# Shaping a minibinder against an IS200-like transposase domain

A tyrosine lies at the heart of this binding site, on a strand whose backbone is open to hydrogen bonding with a partner. It belongs to the target, the transposase IS200-like domain-containing protein of Kuenenia stuttgartiensis, and the partner is a minibinder of 77 residues.

Target sequence: MFMSRIAHMVVPETSHHITQRGKRRLQTFLCDEDYEVYINLTFQWCRRWDIEICAYCLLPNHVHLIAVPPSENALSQAIGEAHRRYTRRVNFREGWRGRLW

Starting binder: MEEARLRLEKKRIGDEDYYLLVIRLRDDDGELELEILFPAGELDRARVGVKPPNDGPAVFQPVLLASEDYPDLRFEF

Co-folded model of the target and the binder:
Amino acid sequence: MFMSRIAHMVVPETSHHITQRGKRRLQTFLCDEDYEVYINLTFQWCRRWDIEICAYCLLPNHVHLIAVPPSENALSQAIGEAHRRYTRRVNFREGWRGRLW
Amino acid sequence: MEEARLRLEKKRIGDEDYYLLVIRLRDDDGELELEILFPAGELDRARVGVKPPNDGPAVFQPVLLASEDYPDLRFEF
């Protein structure tokens, strides 16, 4: 499922499955630290938006999250910010430009 | 969330081995079951976590999923 389209189907206080693949068909996690940075950013921003993360599965080129948002827009706001910050970090280190997701 | 279970099942599709990770969550509102299929060679590159209800931040370390001797092993939180 392409995550950019999840926002119009969000039901508050209900578990949602969020999935996102890397845009370039390349690995989005290039080393062990990348996994830790990604999950820490995701928890940080989800906590800020009062989203409960119930489960996650991170694979080299895509992610699965199960989360419970309190409002219709919380997921898009929190996940979007986390992904944008993660992308900036990886792009800067690798000398890449553009979207990672 | 009242209950979370993880189950790992080995699958062979064509000439390739896969793992099917099944995450089952239950709460007052119902049950969610998520199935994630991935190549068997990616098992040591997967990071999985489940947050128990009412606890602090989830465990950041990978849950060990290599239960080849016990493919129906479940974790309850």
């Amino acid at each position: 499922m392409f995550m950019s389209r999840i926002a119009h189907m969000v039901v508050p206080e209900t578990s949602h499955h969020i999935t996102q693949r890397g845009k370039r068909r390349l690995q989005t996690f290039l080393c062990d630290e990348d996994y830790e940075v990604y999950i820490n950013l995701t928890f940080q921003w989800c906590r800020r938006w009062d989203i409960e993360i119930c489960a996650y599965c991170l694979l080299p080129n895509h992610v699965h999250l199960i989360a419970v948002p309190p409002s219709e827009n919380a997921l898009s706001q929190a996940i979007g910010e986390a992904h944008r910050r993660y992308t900036r970090r990886v792009n800067f280190r690798e000398g890449w430009r553009g979207r990672l997701w | 969330m009242e209950e979370a279970r993880l189950r790992l099942e080995k699958k062979r599709i064509g000439d390739e081995d896969y793992y099917l990770l099944v995450i089952r969550l239950r709460d007052d509102d119902g049950e969610l079951e998520l199935e994630i299929l991935f190549p068997a060679g990616e098992l040591d590159r997967a990071r999985v976590g489940v947050k128990p209800p009412n606890d602090g931040p989830a465990v950041f370390q990978p849950v060990l999923l290599a239960s080849e001797d016990y493919p129906d092993l479940r974790f309850e939180f």

All structures and outcomes here are computed rather than measured, and real binding may differ.

The tyrosine is target Y56. Binder R47, G49 and K51 form backbone hydrogen bonds with target L58, Y56 and C54, respectively, while the binder's second and third strands lay nonpolar side chains across the target's sheet. Each variant is made from, and compared with, the best design so far, called the reference.

## 1. L34->M

L34->M in the binder, when compared with the starting design, produces tighter predicted binding. Leucine at this position in the third strand rests against target H17 and I66. Methionine keeps both and also reaches H64, perhaps because its unbranched, flexible chain settles more easily into the present surroundings. This variant becomes the reference.

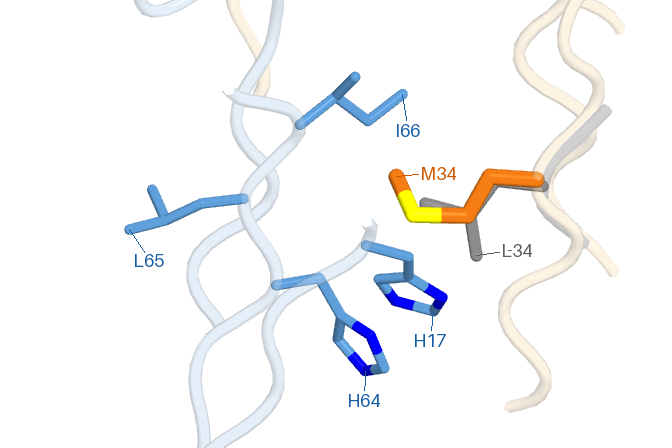
L34->M beside target H17, H64, L65 and I66, with the old side chain gray, the new one orange and target residues blue. In every panel, a dashed line is a polar contact in that particular model; some don't hold up in repeat predictions, and the text doesn't count them.

## 2. R45->L

The predicted binding outcome for R45->L, set against the reference, is a large loss. From a binder loop, R45 hydrogen bonds to target Q27 and the backbone of F29, leans on P60, and bonds to Y35 through its own backbone. With leucine, the binder cannot be placed reliably on the target. The likely cause is that a short hydrocarbon side chain cannot replace arginine's hydrogen bond donors. R45 stays.

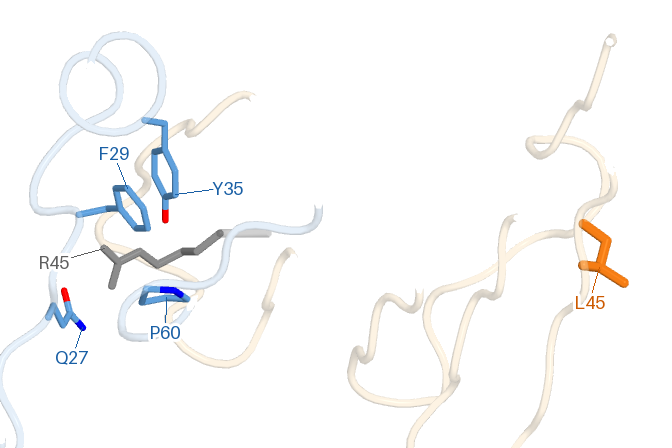
R45->L laid onto the earlier design's pose, near target Q27, F29, Y35 and P60.

## 3. R45->W

If R45->W is applied to the binder, binding is expected to fall sharply. Again no trustworthy arrangement of the complex emerges. Tryptophan offers bulk and a ring NH, but its rigid shape presumably cannot reproduce arginine's bonds to target Q27 and F29. Size alone seems insufficient here, and the reference is unchanged.

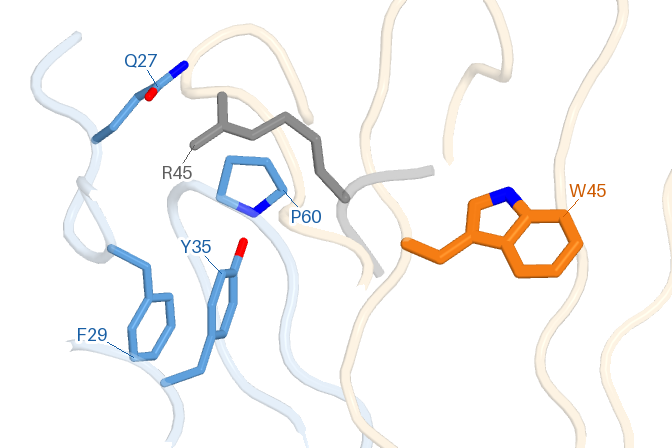
R45->W laid onto the earlier design's pose, with target Q27, F29, Y35 and P60.

## 4. L32->I and I36->V

Together, L32->I and I36->V are predicted to make a tighter binder than the reference. Both lie in the third strand. Where L32 meets only target I66, isoleucine also touches S15 and H16, and the smaller valine at 36 retains target C57 and H64. Nearby, binder L25 gains contact with target C54.

The sheets may fit together more closely, but this comparison cannot divide the credit between the swaps. Both are carried forward.

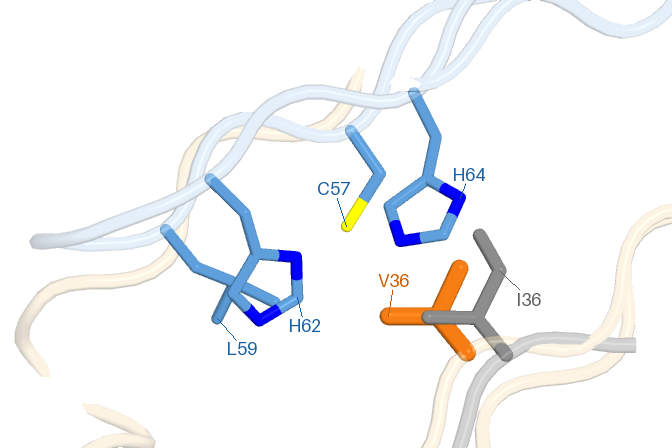
I36->V beside target C57, L59, H62 and H64.

## 5. A46->V

The binder with A46->V is expected to bind the target more avidly than the reference. Alanine in this loop only grazes target L58 and L59, whereas valine sits against L59. Binder V36 also picks up L59 and binder R47 settles against target L58, although binder L21 loses target C57. Valine's extra methyl groups plausibly fill out a nonpolar cluster around L59. The swap is kept.

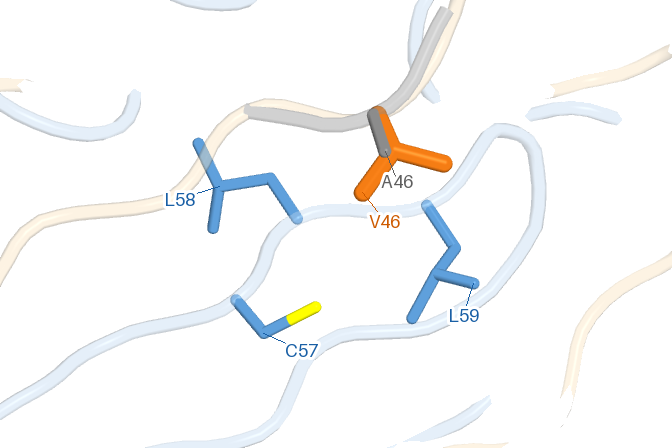
A46->V beside target C57, L58 and L59.

## 6. G30->W

G30->W, when compared with the reference, produces tighter modelled binding. Glycine at this position in the third strand has no lasting contact with the target. Tryptophan spreads over target T14, S15, C54 and V68, and binder M1 also comes against C54. The broad indole ring probably helps by covering surface that glycine leaves bare. This variant becomes the reference.

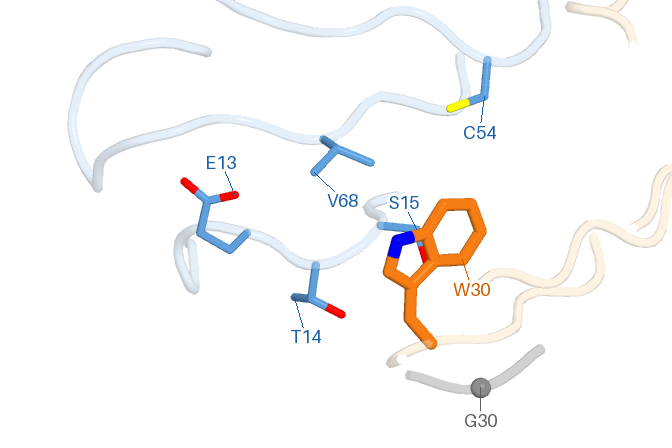
G30->W with target E13, T14, S15, C54 and V68.

## 7. V36->Y

The computed outcome for V36->Y, with the reference as the point of comparison, is a loss of binding. Valine nestles among target C57, L59 and H64. Tyrosine keeps C57 and H64 and adds a hydrogen bond to H17, but gives up L59. Binder I23 also loses target A55, and binder I32 loses target H16 and H17.

The ring appears too large for this space, disturbing more packing than its hydrogen bond repays. V36 stays.

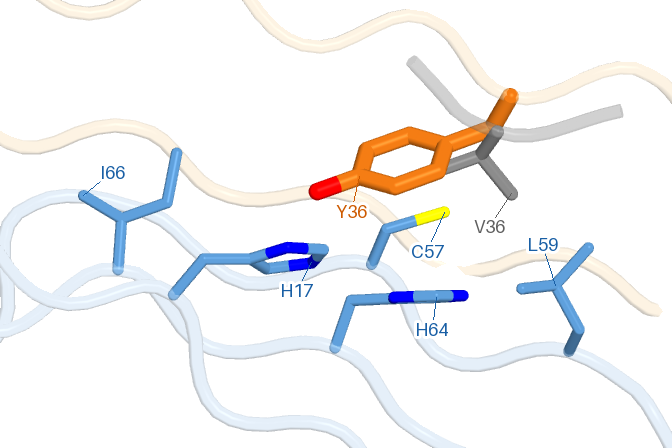
V36->Y among target H17, C57, L59, H64 and I66.

## 8. V36->I

If V36->I is applied, predicted binding stays flat. Isoleucine, the original residue, touches target C57, L59 and H64 just as valine does, so either compact branched side chain seems to fit. This hints that L32->I matters more in variant 4, although the surroundings have since changed. The reference keeps valine.

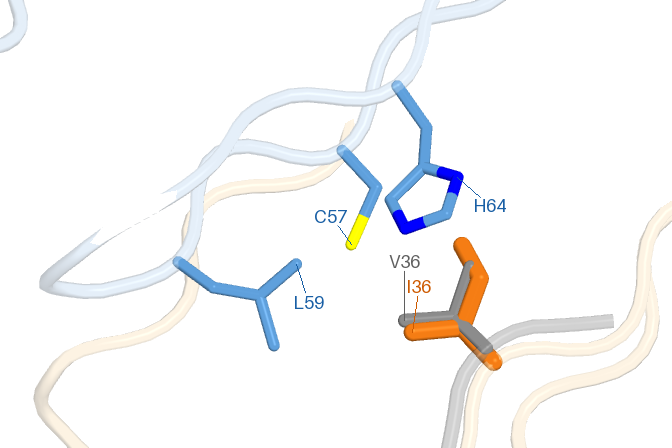
V36->I beside target C57, L59 and H64.

## 9. K51->V

K51->V is predicted to make the binder neither tighter nor looser than the reference. The loop lysine lies along target E52 and C54 and forms a salt bridge with E52. Valine exchanges E52 for nonpolar contact with F43 and I53, still touching C54 and bonding to its backbone. Binder I23, W30 and F60 lose target A55, T14 and F43, respectively. The gains and losses may cancel, and K51 is retained.

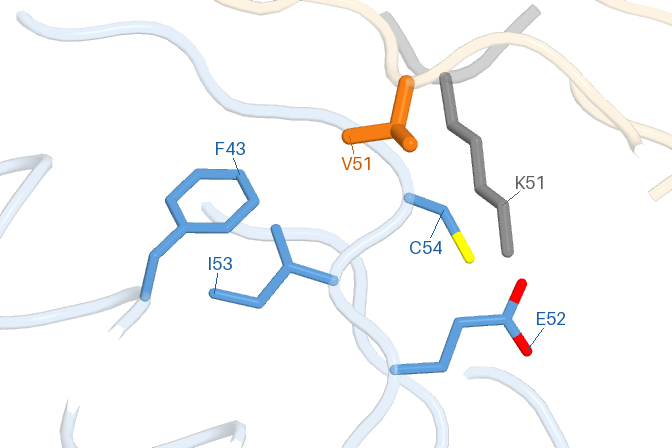
K51->V with target F43, E52, I53 and C54.

## 10. G49->A

The binder with G49->A is expected to bind about as avidly as the reference. In the fourth strand, alanine preserves glycine's backbone hydrogen bond with target Y56 and adds some packing against that residue, while binder M1 loses target C54. There seems to be room for a methyl group but little reward for it. G49 stays.

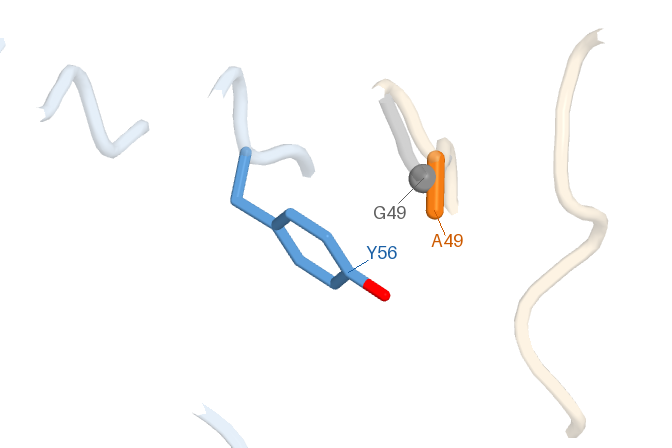
G49->A beside target Y56.

## 11. K51->R

K51->R in the binder produces predicted binding equivalent to that of the reference. Arginine reproduces lysine's salt bridge with target E52, its contact with E52 and C54, and its backbone bond to C54. Binder F60 loses target A55. One long, positive side chain apparently serves as well as the other, and the swap is not adopted.

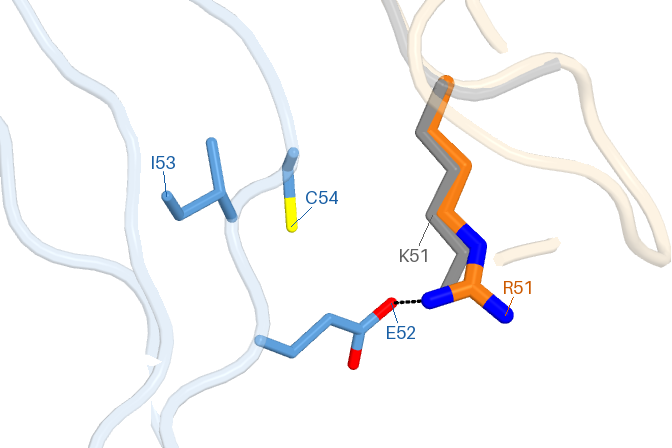
K51->R near target E52, I53 and C54.

## 12. V48->I

The modelled binding outcome for V48->I, relative to the reference, is a wash. Valine at this fourth-strand position only brushes target Y56 and C57, and isoleucine does the same. The added carbon seems to find no further surface to cover, so V48 remains.

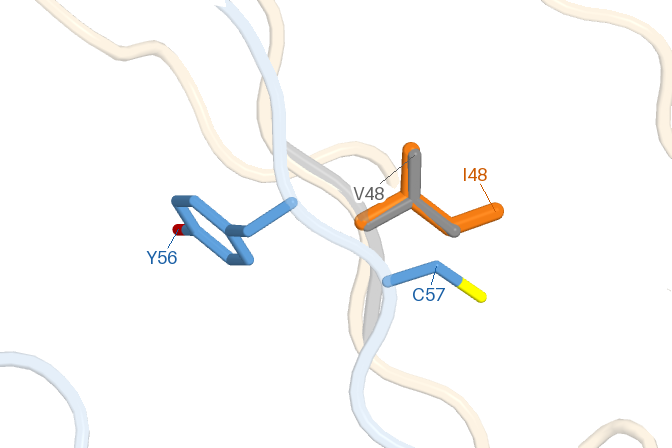
V48->I beside target Y56 and C57.

## 13. M34->L

If M34->L is applied, binding is expected to hold level. The swap undoes variant 1, yet leucine now touches target H17, H64 and I66, just as methionine does. The intervening swaps may have brought H64 within leucine's reach, which illustrates how a residue's advantage can depend on its neighbors. The reference keeps M34.

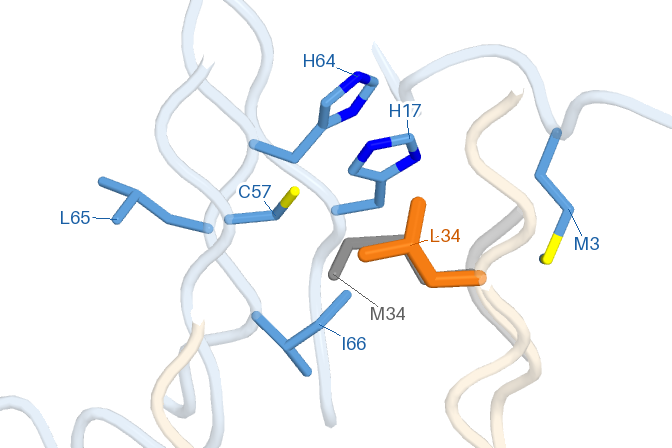
M34->L with target M3, H17, C57, H64, L65 and I66.

## 14. V48->A

V48->A leaves the binder neither tighter nor looser than the reference in the prediction. Alanine rests against target C57, where valine only skims Y56 and C57, and binder F60 loses target A55. Since trimming this side chain matters as little as enlarging it, it probably bears little of the load. The swap is set aside.

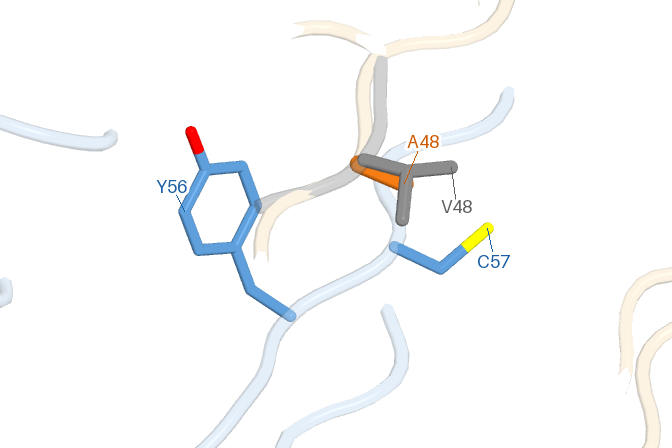
V48->A beside target Y56 and C57.

## 15. E42->A

The binder with E42->A is predicted to hold the target as avidly as the reference does. The loop glutamate touches target P60, whereas alanine makes no persistent contact. Elsewhere, binder V48 gains target C57 and binder M1 loses target C54. The glutamate has no salt bridge with the target, which may explain why it is dispensable. The reference is unchanged.

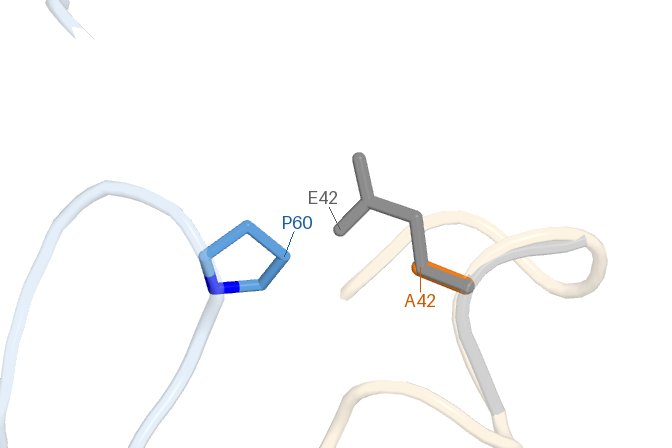
E42->A near target P60.

## 16. I32->D

I32->D, when compared with the reference, produces equivalent computed binding. Isoleucine lies against target S15, H16, H17 and I66. Aspartate retains only S15 and H17, but hydrogen bonds to both, and the binder shifts on the target. Binder M34 trades target H17 for A55 and L65, while binder W30 and F60 lose target T14 and A55, respectively.

This patch has both polar and nonpolar groups, so hydrogen bonds may compensate for lost packing. I32 stays.

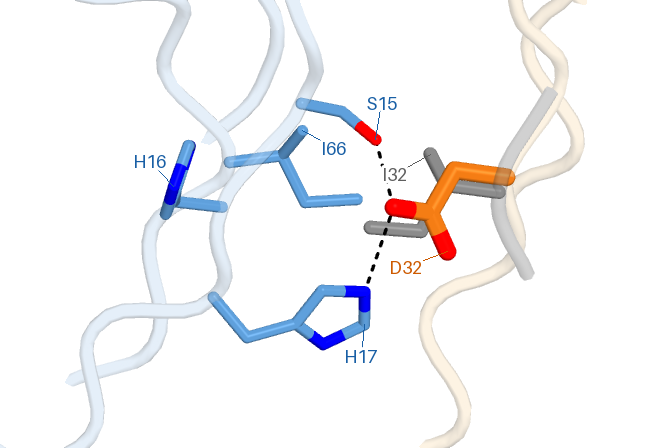
I32->D among target S15, H16, H17 and I66.

## 17. V48->S

The predicted outcome for V48->S, against the reference, is essentially unchanged binding. In place of valine's glancing contacts, serine hydrogen bonds to the backbone of target Y56 and touches C57, while binder F60 loses target A55. The new bond may only repay the cost of taking a hydroxyl out of water. V48 is retained.

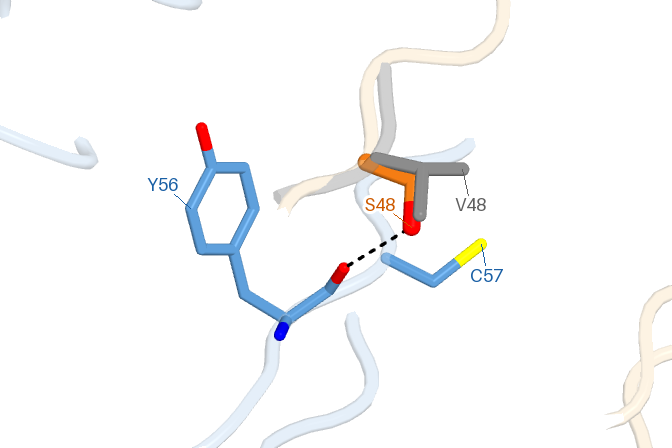
V48->S beside target Y56 and C57.

## 18. L25->S and W30->R

If L25->S and W30->R are applied together, binding is expected to go down. In the second strand, L25 covers target C54 and I66, whereas serine finds no stable contact. Arginine at 30 keeps target V68 and forms a salt bridge with E52, but abandons T14, S15 and C54. Binder I32 moves from target S15, H16 and H17 to C54, and binder M34 gains target A55 and Y56.

The salt bridge apparently cannot make up for the lost nonpolar cover, though neither swap can be blamed alone. Neither is kept.

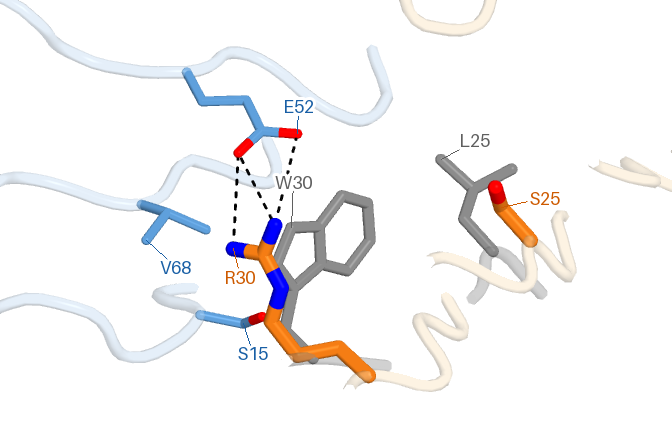
W30->R and L25->S, with the old binder laid onto the new pose, near target S15, E52 and V68.

## The resulting design

The best design overall is variant 6, which carries G30->W, L32->I, L34->M, I36->V and A46->V. Its predicted binding is far better than that of the starting design, and its interface is modelled with confidence.

Final binder: MEEARLRLEKKRIGDEDYYLLVIRLRDDDWEIEMEVLFPAGELDRVRVGVKPPNDGPAVFQPVLLASEDYPDLRFEF

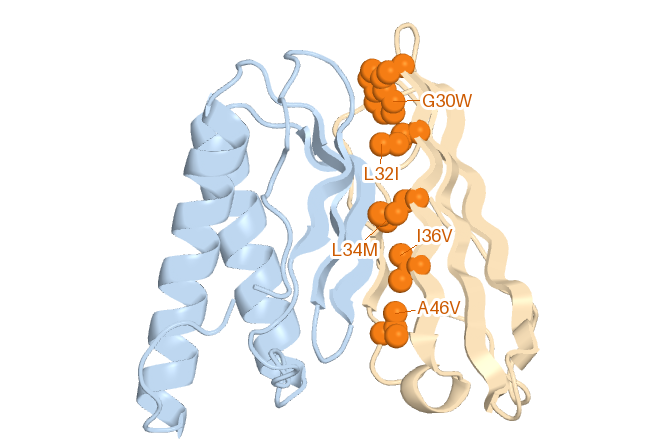
The whole final complex, with the target pale blue, the binder pale orange and side chains that differ from the start as orange spheres.

## What this target wants from a binder

The predictions favor a binder that pairs its backbone with target C54, Y56 and L58 and places arginine at 45 to hydrogen bond with target Q27 and F29. Binder R47, bridging to target D32, and binder F60, lying against target F43 and Y56, also belong to this interface, though no variant tests them.

Across the sheet, the favored binder has a broad aromatic at 30, methionine or leucine at 34, valine or isoleucine at 36, and valine at 46 beside target L59. Binder position 32 accepts either isoleucine's packing or aspartate's hydrogen bonds. Positions 42, 48, 49 and 51 tolerate the swaps tried without benefiting from them.

The predictions argue most strongly against replacing binder R45 with a hydrophobic residue. They also disfavor a bulky ring at 36 and making 25 and 30 polar together, both cases in which a new polar bond comes at the expense of existing packing.